An aspartate on a target loop, met by a lysine, a tyrosine and a glutamine from the starting nanobody, is the most distinctive residue of this site. The target is a DUF5666 domain-containing protein from a Gemmatimonadales bacterium. All structures and outcomes here are computed, and none has been measured.

Target sequence: MSKLLIGAGVLTGALHHGWADYDSDRAFTLEGTIRKVEYVNPHVLVQVRPAADTTRIWLAVLAPPSRMTRRGLPQDSVRVGQSATLYGYPHREHSDEMRTERITIGDRTTELR

Starting nanobody: EVQLVESGGGLVQAGESLRLSCAASGSISSDDVVGWYRQPPGKQREGVAAIFDGDEIVYAESVKGRFAISKANAKNTVYLQMNSLRPEDTAVYYCKVFQGIKQYWGQGTQVTVSS

This is the structural model for those sequences.
Amino acid sequence: MSKLLIGAGVLTGALHHGWADYDSDRAFTLEGTIRKVEYVNPHVLVQVRPAADTTRIWLAVLAPPSRMTRRGLPQDSVRVGQSATLYGYPHREHSDEMRTERITIGDRTTELR
Amino acid sequence: EVQLVESGGGLVQAGESLRLSCAASGSISSDDVVGWYRQPPGKQREGVAAIFDGDEIVYAESVKGRFAISKANAKNTVYLQMNSLRPEDTAVYYCKVFQGIKQYWGQGTQVTVSS
């Protein structure tokens, strides 16, 4: 196995919430209400208050704004108060943080990876 | 950059009370969410109580009526009054502040309730 094949992507826990920082073996679905939205680079970020545990708030890392918009989720389509279902992976070290592979708002599911 | 330090944990008998404090090194504003979590032995961390913006207070069902969360923003301090403690309440208790996109956690304080 060559380091050149994996050197850019695999070792990058410091790169903008890289996928390697999240545990793909523990995929899960988070259902809740969007509490705050930061539609900014390098990633759109949302706070989600889980329906199953309203004492908690999760930080969910979405895609960059350009990818969000290209896939039909421009800034005004991701709003505080919306119900959302997020599928993704929990952070390996940070509690209540996830990287989101797909998000459902209303009847529309959008792939973010 | 907020540091959180919990205090007030200890060993108590079932039925007794404890009051936990969480001192924050930075300002806590009305827009911040403050809360208490706990991690029982061998279990995942779970939410206990939170104060959301607008002073909305929520509790886990297992602690309703026994625990009370409060805050003193002028003192940058969050409290958890725990009454009628049960052995099931044994856990490490963590303070959490969610400020903007940043989550801040304390180091935790042990609460042990003996029967």

Numbering is sequential along each chain, with no antibody scheme. That aspartate is target Asp96, and the rest of the site spans neighboring strands and a loop containing target Thr54 to Ile57. Substitutions are always in the binder, and "the parent" is the best design so far.

## Mutant 1: positions 58 and 103

The p.Val58Ser/p.Gln103Met variant's predicted affinity rises above the starting design's. In CDR2, Val58 only rests against target Thr55, whereas serine keeps that contact and hydrogen bonds to target Thr54, including its backbone. In CDR3, methionine gives up glutamine's hydrogen bonds to the backbone of target Ser95 and Asp96 but still lies against Asp96. Neither substitution is tested alone, so the credit cannot be divided. Both carry forward.

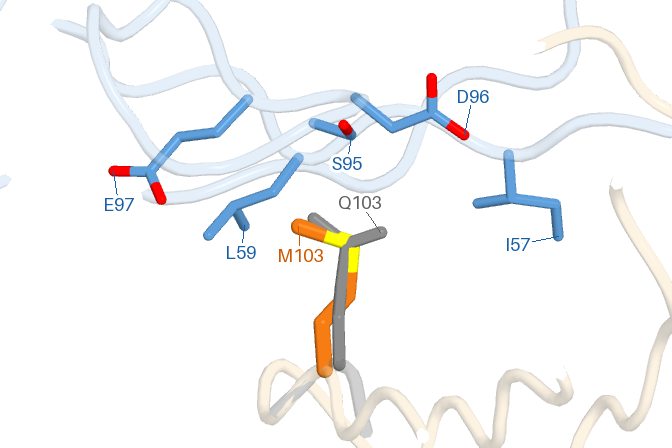
The p.Gln103Met substitution near target Ser95, Asp96 and Glu97, with the old side chain gray, the new one orange and target residues blue. Here and below, any dashes link polar atoms that lie close in one sampled model; the text goes by what most predictions agree on, which may be fewer bonds.

## Mutant 2: position 50

Modelling p.Ala50Ile suggests essentially unchanged binding. Alanine in CDR2 touches target Thr55, and the larger isoleucine also reaches Ile57. However, binder Tyr37 loses its hold on target Asp96, so gains and losses may cancel. Ala50 stays.

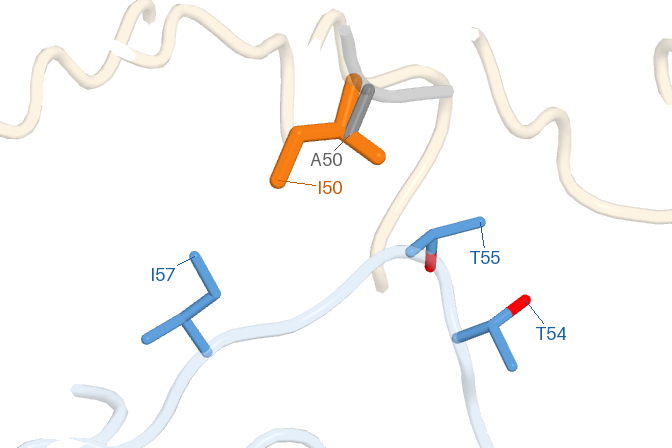
The p.Ala50Ile substitution beside target Thr54, Thr55 and Ile57.

## Mutant 3: position 103

If p.Met103Leu goes ahead, the parent is expected to remain the better binder. Both side chains lie against target Asp96, though with leucine, binder Ile101 loses contact with target Leu59. Unbranched methionine may fit more easily, but new backbone hydrogen bonds also appear elsewhere, so the contacts give no clear explanation.

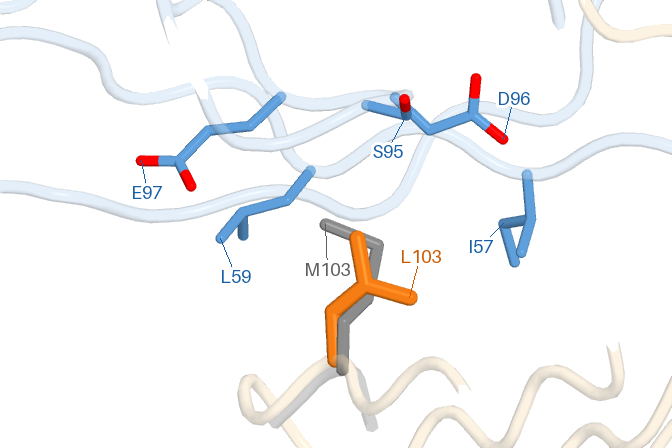
The p.Met103Leu substitution near target Ser95, Asp96 and Glu97.

## Mutant 4: position 53

The p.Asp53Tyr variant is a weaker predicted binder than the parent. Aspartate in CDR2 forms a salt bridge with target Arg35. Tyrosine instead leans on target Arg35 and Lys36 and hydrogen bonds to Gln47. Its bulk may disturb the surrounding fit, since binder Phe52, Tyr37 and Ile101 each lose some packing.

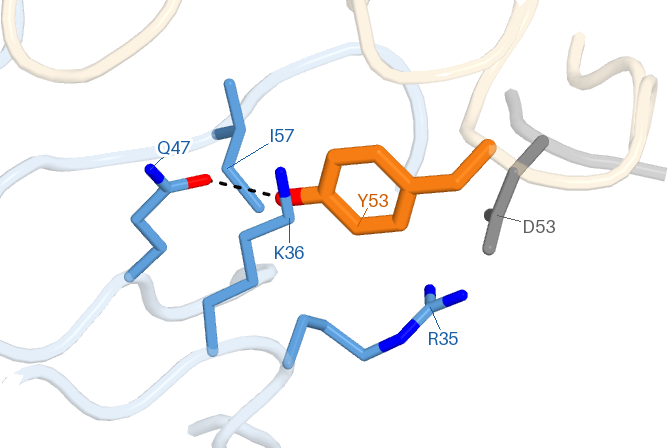
The p.Asp53Tyr substitution with target Arg35, Lys36 and Gln47.

## Mutant 5: position 53

As a result of p.Asp53Asn, computed affinity is neither gained nor lost. The salt bridge to target Arg35 becomes a hydrogen bond from a neutral side chain of similar shape, which suggests the charge is dispensable. The parent keeps Asp53.

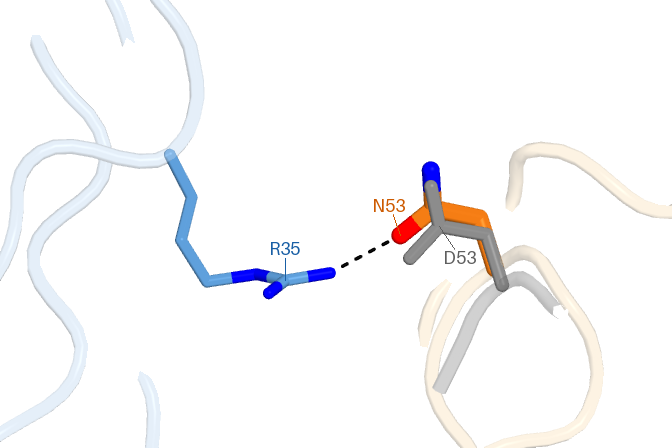
The p.Asp53Asn substitution next to target Arg35.

## Mutant 6: positions 52 and 96

The p.Phe52Ser/p.Lys96Trp variant's predicted affinity sinks far below the parent's. In the parent, Phe52 covers target Arg35, Arg49 and Ile57, while CDR3's Lys96 pairs with target Asp96 and hydrogen bonds to the Ile57 backbone. Serine offers little nonpolar surface, and tryptophan has no positive charge. The mutant cannot be placed reliably on the target, and either substitution could be responsible.

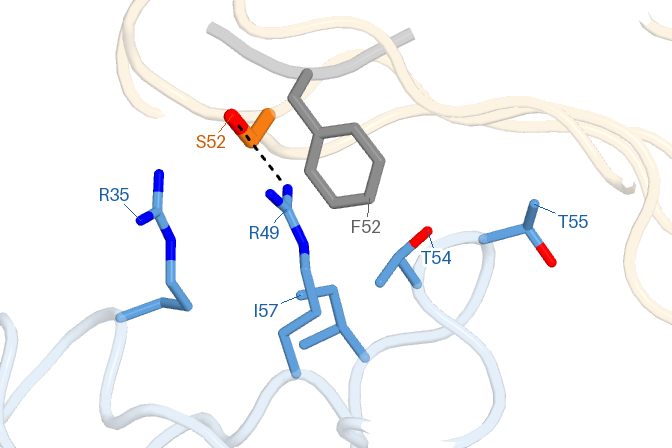
The p.Phe52Ser substitution with target Arg35, Arg49 and Ile57.

## Mutant 7: position 52

Modelling p.Phe52Leu suggests better binding. Leucine keeps phenylalanine's packing against target Arg49 and Ile57 but lets go of Arg35. Meanwhile, the backbone of binder Asp31 gains a hydrogen bond to target Lys36, and binder Ser58 shifts its packing from target Thr55 to Thr54. A smaller hydrophobic side chain may let the loops settle more comfortably. Leu52 joins the parent.

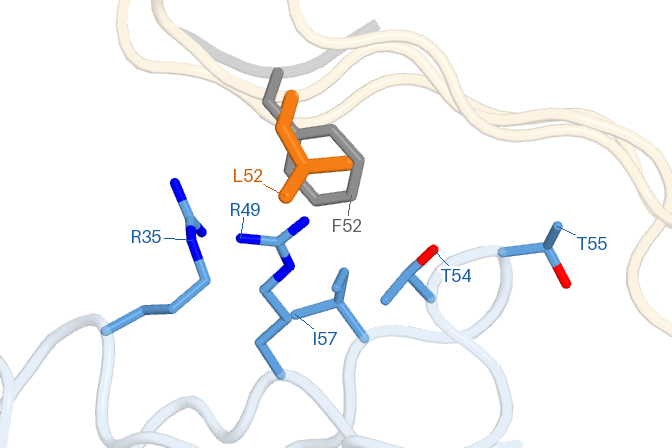
The p.Phe52Leu substitution among target Arg35, Arg49 and Ile57.

## Mutant 8: position 53

With p.Asp53Glu, the parent is expected to be the stronger binder. Glutamate preserves the salt bridge to target Arg35, but binder Asp31 loses its backbone hydrogen bond to target Lys36. The extra length may be awkward here, and keeping the charge is evidently not enough.

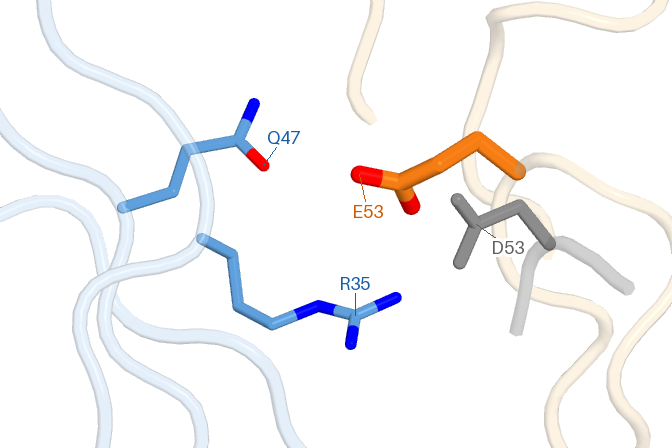
The p.Asp53Glu substitution near target Arg35 and Gln47.

## Mutant 9: positions 33 and 98

The p.Val33Arg/p.Phe98Gly variant is a far weaker predicted binder than the parent. Val33 in CDR1 normally touches target Ile57, and Phe98 in CDR3 spreads over target Gln47, Ile57, Trp58 and Leu59. No convincing pose emerges for the mutant. Removing the ring and bringing a positive charge toward an arginine-rich surface are both plausible causes.

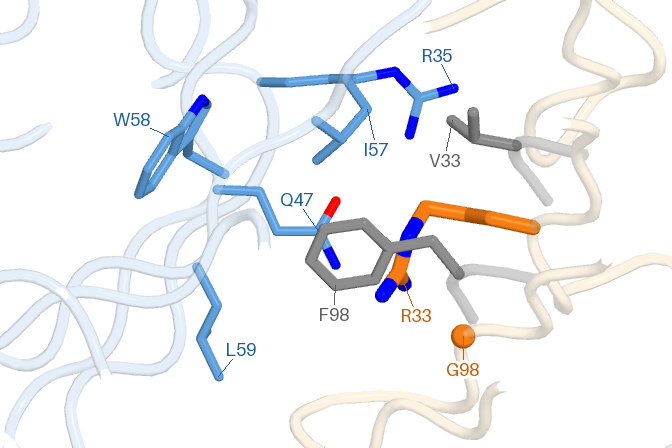
The p.Val33Arg/p.Phe98Gly substitutions with target Gln47, Ile57, Trp58 and Leu59.

## Mutant 10: positions 52 and 58

As a result of p.Leu52Ser/p.Ser58Tyr, a great deal of predicted affinity is lost. Serine at 52 replaces packing on target Arg49 and Ile57 with a hydrogen bond to Arg49. Tyrosine at 58 lies against target Arg49, Thr54 and Thr55 but drops the hydrogen bond to Thr54. Binder Glu56 also loses its salt bridge to target Arg49. Both mutants containing Ser52 fare badly, hinting at a need for hydrophobic bulk, though neither isolates it.

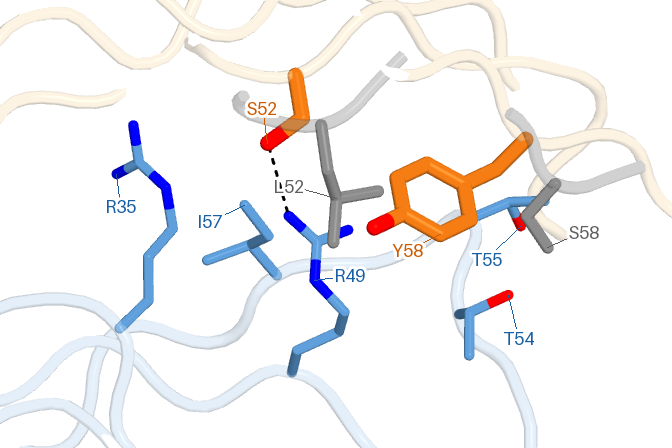
The p.Leu52Ser/p.Ser58Tyr substitutions around target Arg49, Thr54, Thr55 and Ile57.

## Mutant 11: position 58

The p.Ser58Thr variant's computed affinity stays about level with the parent's. Threonine retains the hydroxyl, the hydrogen bond and the packing at target Thr54, and adds contact with Thr55. Either small hydroxyl side chain seems to suit this polar loop. Ser58 remains.

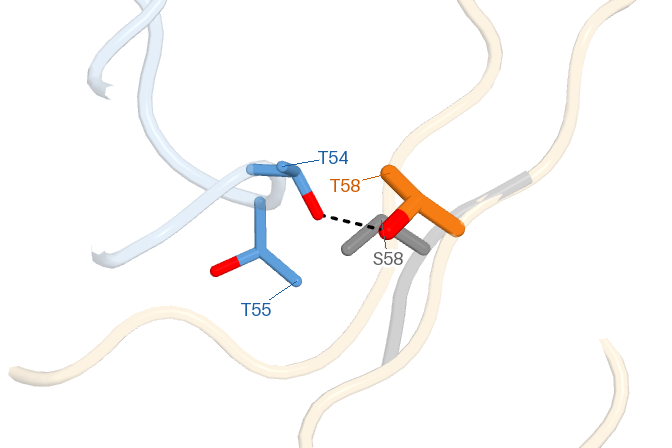
The p.Ser58Thr substitution beside target Thr54 and Thr55.

## Mutant 12: position 53

Modelling p.Asp53Val suggests much poorer binding. The salt bridge disappears, valine only grazes target Arg35, and binder Asp31 loses its bond to target Lys36. Since asparagine is tolerated, charge loss alone is an unlikely explanation. Valine's branching next to the backbone may suit this loop poorly.

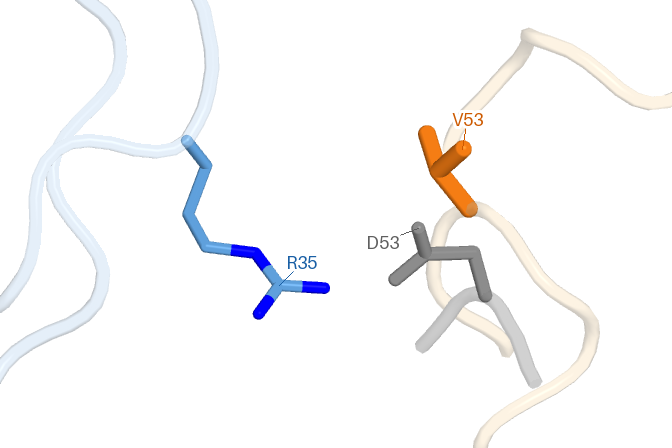
The p.Asp53Val substitution next to target Arg35.

## Mutant 13: positions 53 and 100

If p.Asp53Val/p.Gly100Glu goes ahead, the parent is expected to be by far the better binder. The parent's Asp53 pairs with target Arg35, and the backbone of Gly100 in CDR3 hydrogen bonds to target Gln47. The mutant has no dependable pose. Valine is already very costly alone, so all we learn about glutamate is that it provides no rescue.

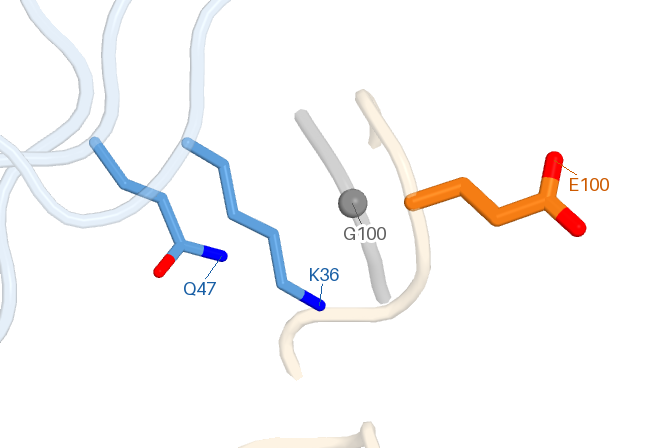
The p.Gly100Glu substitution laid onto the parent's pose, near target Lys36 and Gln47.

## Mutant 14: position 96

The p.Lys96Thr variant is a much weaker predicted binder than the parent. Short, neutral threonine makes no lasting contact with the target, giving up both the salt bridge to target Asp96 and the hydrogen bond to the Ile57 backbone. A new hydrogen bond from binder Arg45 to target Ser95 does not compensate. This single substitution points to lysine, with its reach and charge, as an anchor.

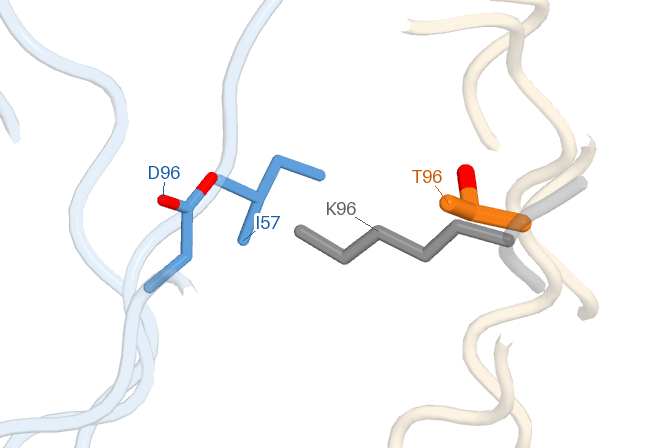
The p.Lys96Thr substitution with target Ile57 and Asp96.

## Mutant 15: position 33

As a result of p.Val33Gln, modelled affinity is lost. Glutamine trades valine's nonpolar contact with target Ile57 for a hydrogen bond to target Gln47. Binder Tyr37 also releases target Asp96, and binder Asp31 releases target Lys36. A compact hydrophobic side chain appears to fit better beside the isoleucine.

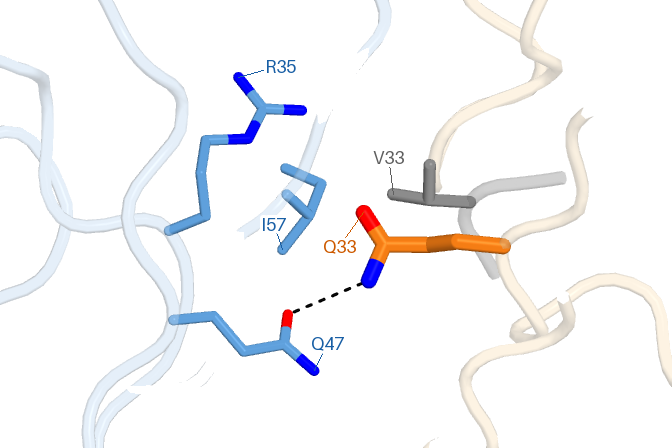
The p.Val33Gln substitution near target Gln47 and Ile57.

## Mutant 16: position 101

The p.Ile101Tyr variant's predicted affinity falls below the parent's. Isoleucine in CDR3 sits on target Glu38, Leu45 and Leu59. Tyrosine extends this to target Lys36 and Gln47 and hydrogen bonds to the backbone of Val37 and Glu38, but binder Tyr37 loses its packing and hydrogen bond with target Asp96. Accommodating the hydroxyl may shift the binder at a cost elsewhere.

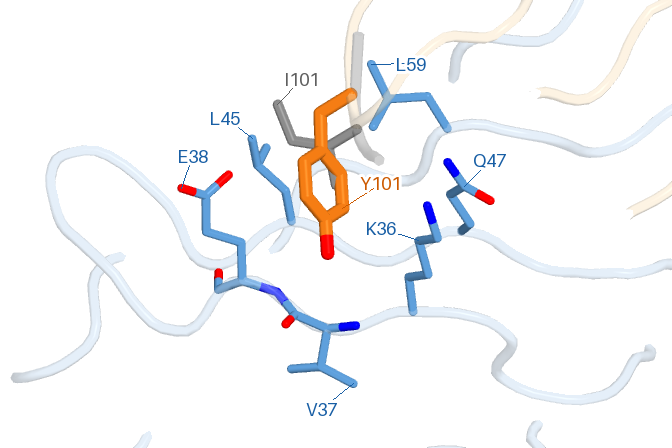
The p.Ile101Tyr substitution among target Lys36, Val37, Glu38, Leu45, Gln47 and Leu59.

## Mutant 17: position 53

Modelling p.Asp53Pro suggests roughly unchanged binding. Proline gives up the salt bridge and scarcely reaches target Arg35, and binder Asp31 loses its bond to target Lys36. Valine does the same with a far poorer result, so these contacts do not explain the difference. Loop conformation may matter more here than pairing with the arginine. Asp53 is retained.

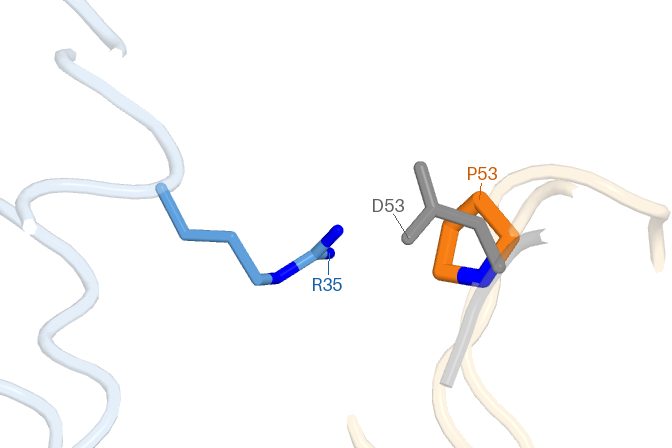
The p.Asp53Pro substitution next to target Arg35.

## Mutant 18: position 101

With p.Ile101Phe, the parent is expected to be outperformed as a binder. Phenylalanine keeps isoleucine's contacts with target Glu38, Leu45 and Leu59 and adds Lys36, Val37, Val46 and Gln47. Binder Leu52 also picks up target Arg35. Unlike tyrosine, it leaves binder Tyr37 engaged with target Asp96, suggesting that this strand surface suits a ring without a hydroxyl. Phe101 is kept.

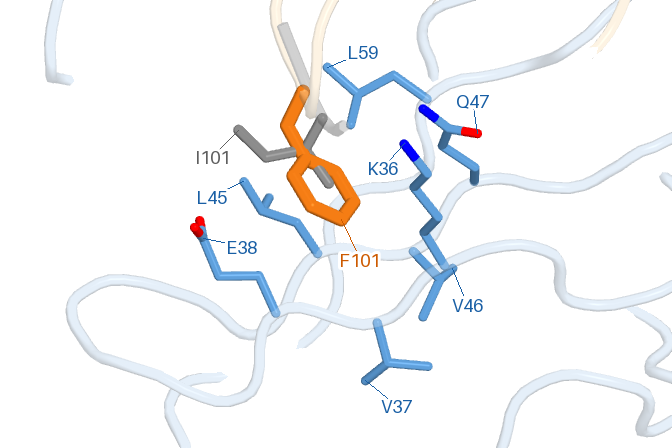
The p.Ile101Phe substitution against target Lys36, Val37, Glu38, Leu45, Val46, Gln47 and Leu59.

## What this target wants

The best design overall is p.Phe52Leu/p.Val58Ser/p.Ile101Phe/p.Gln103Met. It is predicted to bind far better than the starting nanobody, with a confidently modelled interface.

Final nanobody: EVQLVESGGGLVQAGESLRLSCAASGSISSDDVVGWYRQPPGKQREGVAAILDGDEISYAESVKGRFAISKANAKNTVYLQMNSLRPEDTAVYYCKVFQGFKMYWGQGTQVTVSS

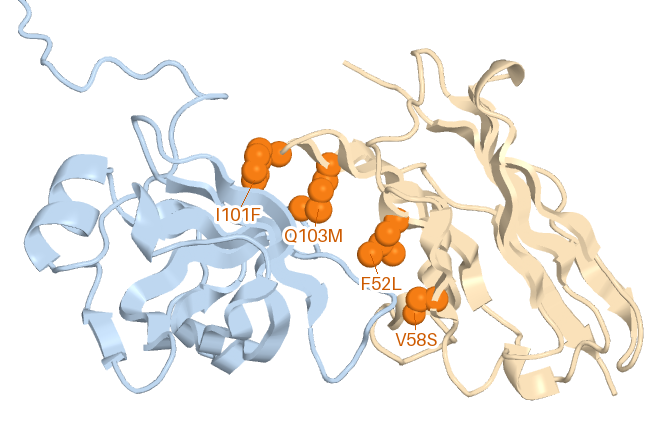
The final complex, with the target pale blue, the binder pale orange and side chains that differ from the start as orange spheres.

The predictions favor binder Lys96 as the anchor to target Asp96 and the Ile57 backbone, with binder Tyr37 alongside. They also favor nonpolar coverage: phenylalanine at binder position 101 over the strands around target Leu45 and Leu59, valine at 33 against target Ile57, and leucine at 52 against target Arg35 and Arg49. Binder Phe98 looks worth keeping, although it is never changed alone. Serine or threonine suits position 58 beside target Thr54, and methionine is preferred to leucine at 103. Position 53 accepts aspartate, asparagine or proline, so its salt bridge appears optional.

The predictions argue against replacing binder Lys96, against valine, glutamate or tyrosine at 53, and against glutamine at 33 or tyrosine at 101. Serine at 52 is suspect too. Extra hydrogen bonds are no guarantee on this target, since several mutants gain them while giving up existing contacts and are predicted to bind less well.